# Mutating a helical minibinder against a HEAT repeat protein

Target, a HEAT repeat domain-containing protein from Spirurina (possibly a single domain): MAAVGHLRKDLITCYIYLLEHENDHSRKGACRALGVLNSGRSLDALAFVAANDPVLSVREEAIQALHKMGHDIDDLANFETTKI

Starting binder, 86 residues: SLESEEEDEIIEFIIDNAISLIKIAKTHKLSKEDRKEIKKLLESIKEVLEALAEFDKKYRKVMKKTIKDIEDVLDELDKLDEEEDQ

The site is mostly helical. Target Leu7, Leu11, Cys14, Tyr15, Leu18 and Leu37 offer a largely hydrophobic surface, accompanied by polar residues such as Arg8, Glu22, His25 and Arg32. The binder meets it with its first two helices.

All structures and outcomes here are computed, not measured. Each round is compared with the working design, the best one so far.

## Round 1: Leu41 to Gln

Following Leu41 to Gln, the predicted complex is far less stable. The leucine, on helix 2, rests against target Arg8 and Leu37. The mutant has no reliable docked structure, so its contacts cannot explain the loss.

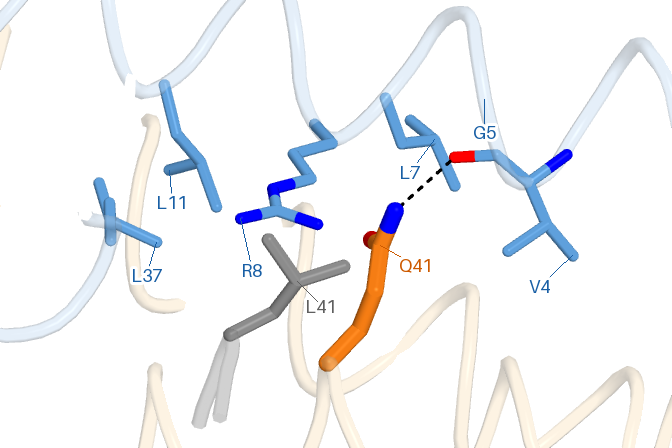
Leu41 to Gln near target Arg8, Leu11 and Leu37, with the old side chain gray, the new one orange and target residues blue. Dashes in these pictures mark polar contacts in a single prediction; the discussion ignores those that don't recur across predictions.

## Round 2: Ser44 to Gln

Our model estimates that Ser44 to Gln sharply diminishes binding. This helix 2 serine hydrogen-bonds to target Tyr15 and nestles among target Ala33, Val36 and Leu37. Glutamine loses Tyr15 and Leu37, and is probably too long for the space.

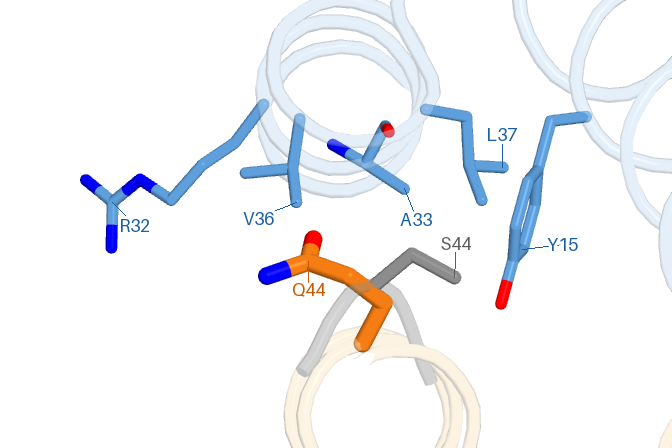
Ser44 to Gln with target Tyr15, Ala33, Val36 and Leu37.

## Round 3: Glu37 to Leu

What Glu37 to Leu does to predicted binding is weaken it. Helix 2 trades a salt bridge with target Arg8 for a nonpolar contact with target Val4, apparently a poor exchange.

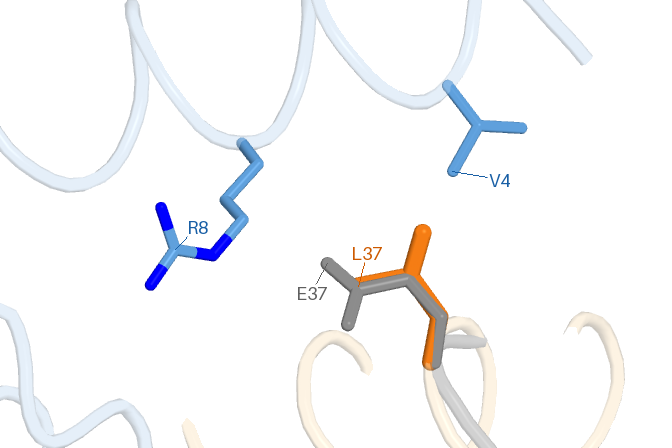
Glu37 to Leu with target Val4 and Arg8.

## Round 4: Ile10 to Val, Glu54 to Gln, Phe55 to Asn

Following these mutations, the modelled complex is about equally stable. On helix 1, the shorter Val10 keeps target Tyr17 and Leu18 but loses Cys14. On helix 2, Gln54 hydrogen-bonds to target His25, while Asn55 leaves that histidine and hydrogen-bonds to target Asn23. The new bonds may offset the lost packing. The starting binder remains the working design.

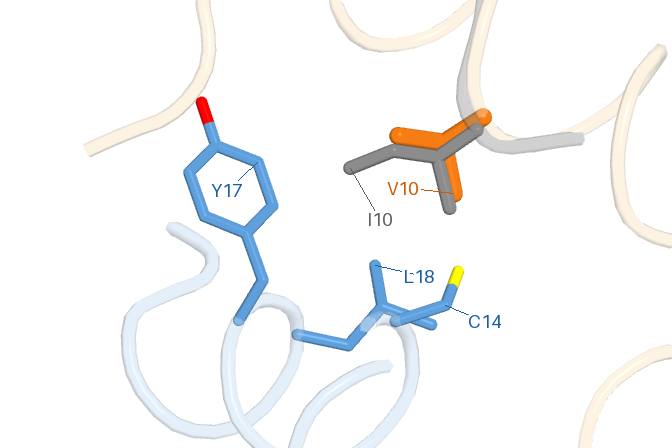
Ile10 to Val with target Cys14, Tyr17 and Leu18.

## Round 5: Ile14 to Leu

Our model estimates that Ile14 to Leu boosts binding, and it enters the working design. Both side chains only graze target Leu11 and Tyr15 from helix 1. Binder Phe13 gains target Leu11, while binder Asn17 loses it and binder Glu7 loses its hydrogen bond to target His21. These contacts don't clearly explain the gain, though leucine's greater helix propensity could contribute.

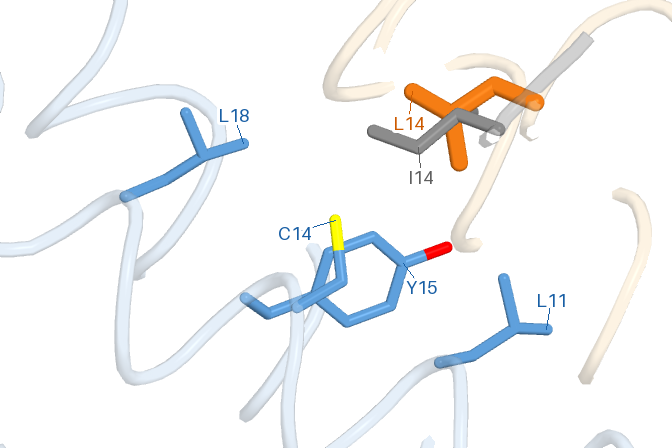
Ile14 to Leu with target Leu11, Tyr15 and Leu18.

## Round 6: Glu37 to Gln, Glu47 to Leu, Phe55 to Leu

These helix 2 mutations leave predicted binding about as it is, and are dropped. Gln37 gives up the salt bridge to target Arg8, Leu47 keeps target Arg32 but loses Ala33, and Leu55 retains only target Asn23. New contacts from binder Lys40 and Glu43 to target Val36 may compensate.

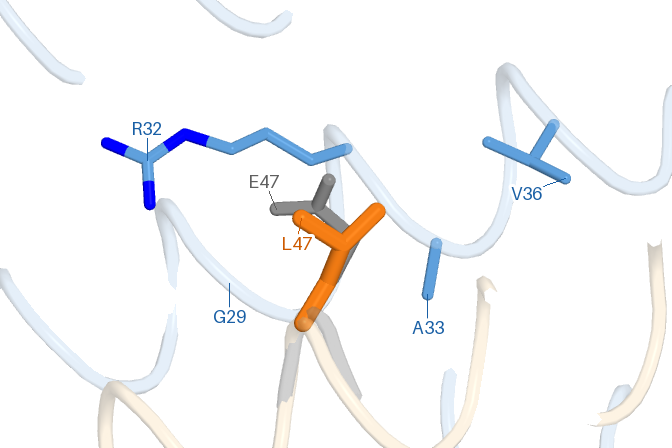
Glu47 to Leu with target Arg32, Ala33 and Val36.

## Round 7: Asn17 to Phe, Ile45 to Val, Ala51 to Asn

Following these mutations, the predicted complex is much less stable. Phe17 on helix 1 adds target Leu11 to its Leu7 contact. On helix 2, Val45 keeps isoleucine's contacts, and Asn51 presses against target Gly29, which alanine only brushed. Binder Ile10, Leu21 and Glu47 lose contacts, suggesting that added bulk shifts the helices, but no single mutation can be blamed.

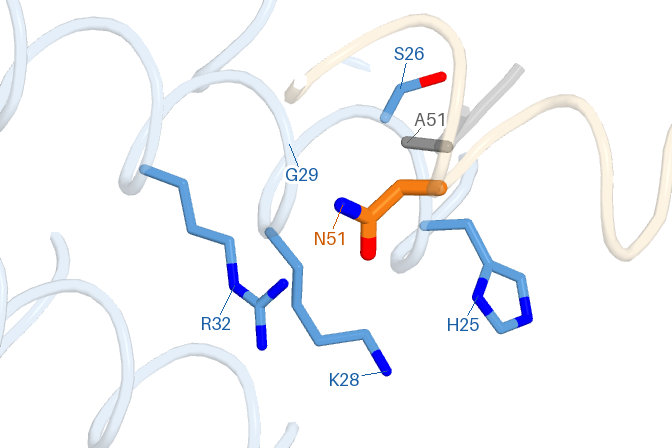
Ala51 to Asn with target His25, Gly29 and Arg32.

## Round 8: Leu41 to Gln, Glu47 to Tyr, Glu54 to Gln

Our model estimates that this trio leaves binding essentially unchanged, so it is not kept. Gln41 preserves leucine's contacts with target Arg8 and Leu11 and hydrogen-bonds to the backbone of target Val4. Tyr47 exchanges target Ala33 for Val36, and Gln54 hydrogen-bonds to target His25.

Compare round 1: glutamine's effect evidently depends on context. Binder Leu14, Tyr47 and Gln54 all differ here, so the cause is unresolved.

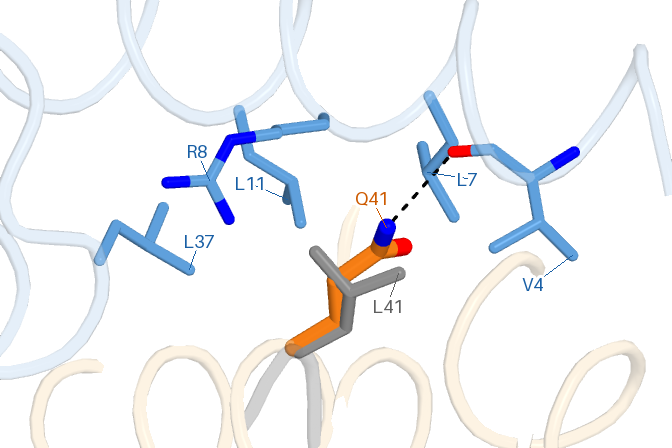
Leu41 to Gln with target Val4, Arg8 and Leu11.

## Round 9: Glu47 to Ala, Val48 to Met, Phe55 to Leu

Together, these mutations leave predicted binding much as it is. Val48 on helix 2 touches target Tyr15, and the longer methionine also reaches target Leu18, Ser26, Gly29 and Ala30. Meanwhile, Ala47 largely withdraws from target Arg32 and Ala33, and Leu55 loses target His25. Gains and losses may cancel, and the working design stands.

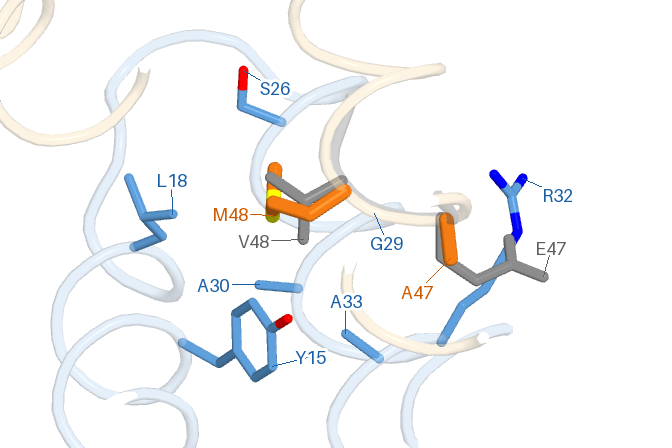
Val48 to Met and Glu47 to Ala with target Tyr15, Leu18, Gly29 and Arg32.

## Round 10: Ser1 to Arg, Phe13 to Ala, Leu52 to His

Following these mutations, the modelled complex is less stable. The N-terminal Arg1 only skims target Glu20 and Glu22. Ala13 loses phenylalanine's contact with target Leu11, and His52 on helix 2 loosens the contact with target Ser26. Lost hydrophobic packing is a plausible cause, although no mutation is isolated.

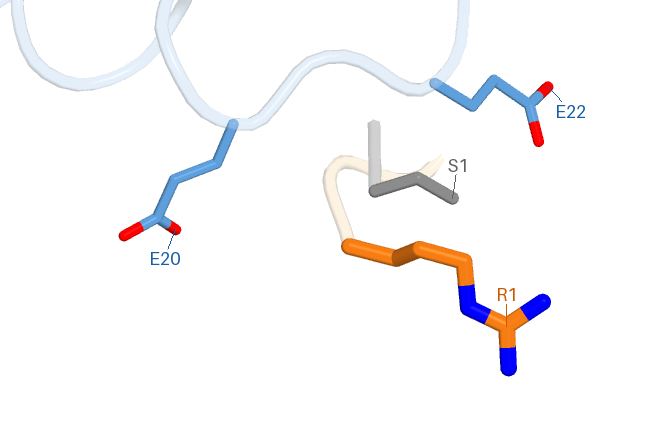
Ser1 to Arg with target Glu20 and Glu22.

## Round 11: Leu41 to Ile

Our model estimates that Leu41 to Ile greatly diminishes binding. Isoleucine keeps target Arg8 but loses Leu11, and binder Ile10 loses target Tyr17. The two side chains are equally large and similarly hydrophobic, so branching nearer the backbone probably spoils the fit.

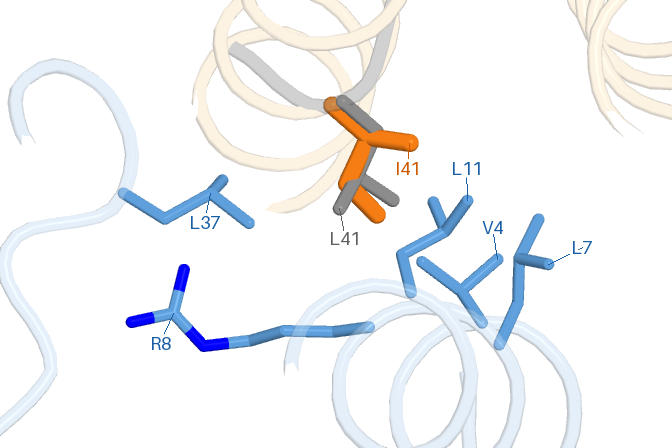
Leu41 to Ile with target Arg8, Leu11 and Leu37.

## Round 12: Leu41 to Trp

Leu41 to Trp weakens predicted binding severely. Tryptophan keeps target Arg8 and Leu11 and adds Val4, while distant binder Glu54 loses target His25. The large ring may displace the helix despite touching more of the target.

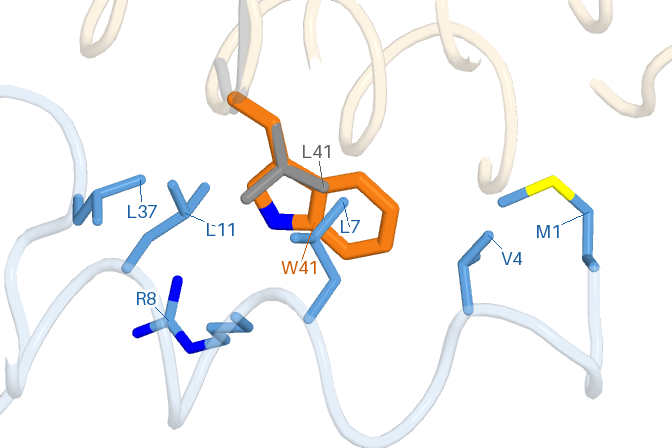
Leu41 to Trp with target Val4, Arg8 and Leu11.

## Round 13: Phe55 to Met

Following Phe55 to Met, the predicted complex is about as stable as before, and the mutation is set aside. Methionine keeps target Asn23, but both it and binder Glu54 lose target His25. This edge of the site seems not to need an aromatic ring.

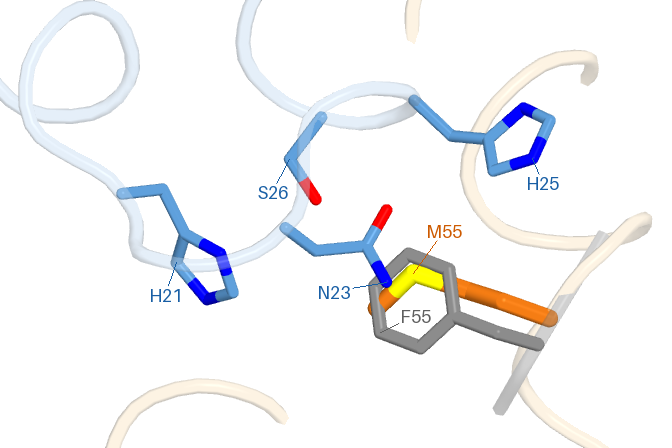
Phe55 to Met with target Asn23 and His25.

## Round 14: Leu14 to Trp

Our model estimates that Leu14 to Trp markedly diminishes binding. Where leucine makes only light contact, tryptophan lies against target Cys14, Tyr15 and Leu18. Binder Ile10, Glu47 and Glu54 lose contacts, as though the ring props the interface open.

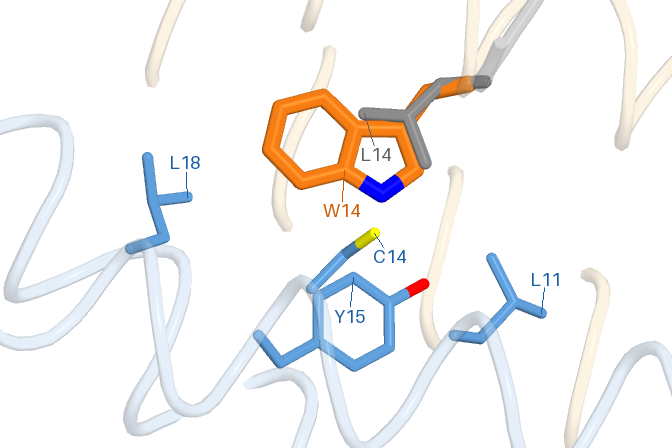
Leu14 to Trp with target Cys14, Tyr15 and Leu18.

## Round 15: Glu6 to Ile, Glu7 to Arg, Asn17 to Ser

What these helix 1 mutations do to predicted binding is strengthen it, and all three join the working design. Ile6 replaces a hydrogen bond to target Tyr17 with nonpolar contact. Glu7 hardly reached target His21, whereas Arg7 forms a salt bridge with target Glu22.

The smaller Ser17 stays against target Leu7, while binder Phe13, Leu21 and Leu41 gain target Leu7, Val4 and Leu37, respectively. Better charge pairing and closer seating could both help, but the credit belongs to the set.

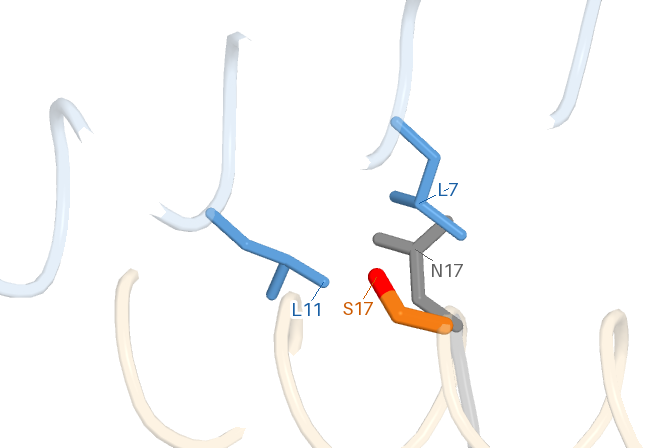
Asn17 to Ser with target Leu7 and Leu11.

## Round 16: Glu54 to Thr

Following Glu54 to Thr, the modelled complex is about equally stable, so glutamate stays. The shorter threonine loses the hydrogen bond to target His25 and scarcely reaches it, suggesting that this bond contributes little.

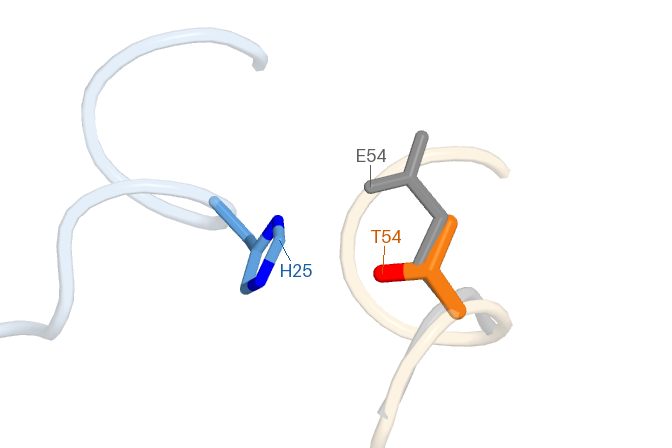
Glu54 to Thr with target His25.

## Round 17: Glu3 to Asn, Leu21 to Val, Glu47 to Arg

Our model estimates that these mutations hardly change binding, and they are not adopted. Asn3, like glutamate, only brushes target Glu22. Val21 retreats from target Val4 and Leu7, and Arg47 keeps target Arg32, despite their like charges, but loses Ala33. These helix positions appear forgiving, at least in combination.

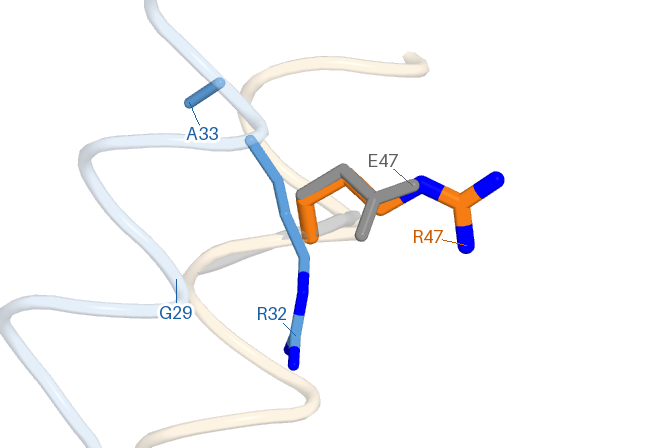
Glu47 to Arg with target Gly29, Arg32 and Ala33.

## The final design

The best design comes from round 15 and carries Glu6 to Ile, Glu7 to Arg, Ile14 to Leu and Asn17 to Ser. It is predicted to bind far better than the start, with a confidently modelled interface.

Final sequence: SLESEIRDEIIEFLIDSAISLIKIAKTHKLSKEDRKEIKKLLESIKEVLEALAEFDKKYRKVMKKTIKDIEDVLDELDKLDEEEDQ

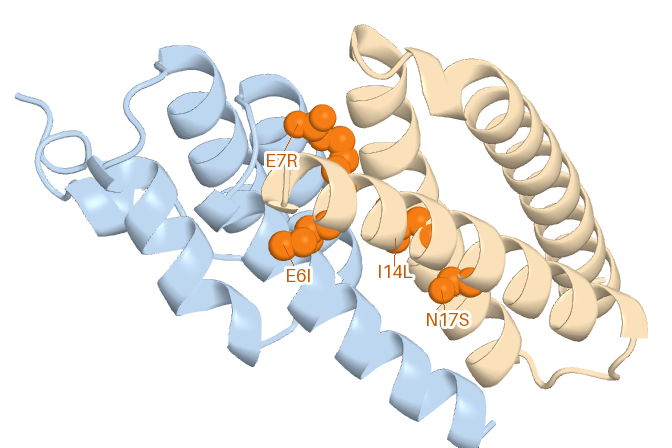
The final complex, with the target pale blue, the binder pale orange and the side chains that differ from the start as orange spheres.

## What this target wants from a binder

On helix 2, the predictions favor Leu41 against target Arg8, Leu11 and Leu37, and a small Ser44 hydrogen-bonded to target Tyr15. Avoid isoleucine or tryptophan at binder position 41, where glutamine is also risky, and avoid glutamine at 44. Glu37, paired with target Arg8, is preferred to leucine, though one combination tolerates losing that bridge.

On helix 1, they favor leucine at 14 over isoleucine and especially tryptophan. Ile6, Arg7 and Ser17 are favored as a group, offering a nonpolar partner for target Tyr17, a positive charge for target Glu22 and a small side chain beside target Leu7. Binder Ile10, Phe13, Ile45 and Val48 supply the surrounding hydrophobic contacts, though none is tested alone.

Binder positions 47, 54 and 55 accept varied side chains. Nearer the center, the predictions favor a close fit over extra bulk, even when the larger residue touches more of the target.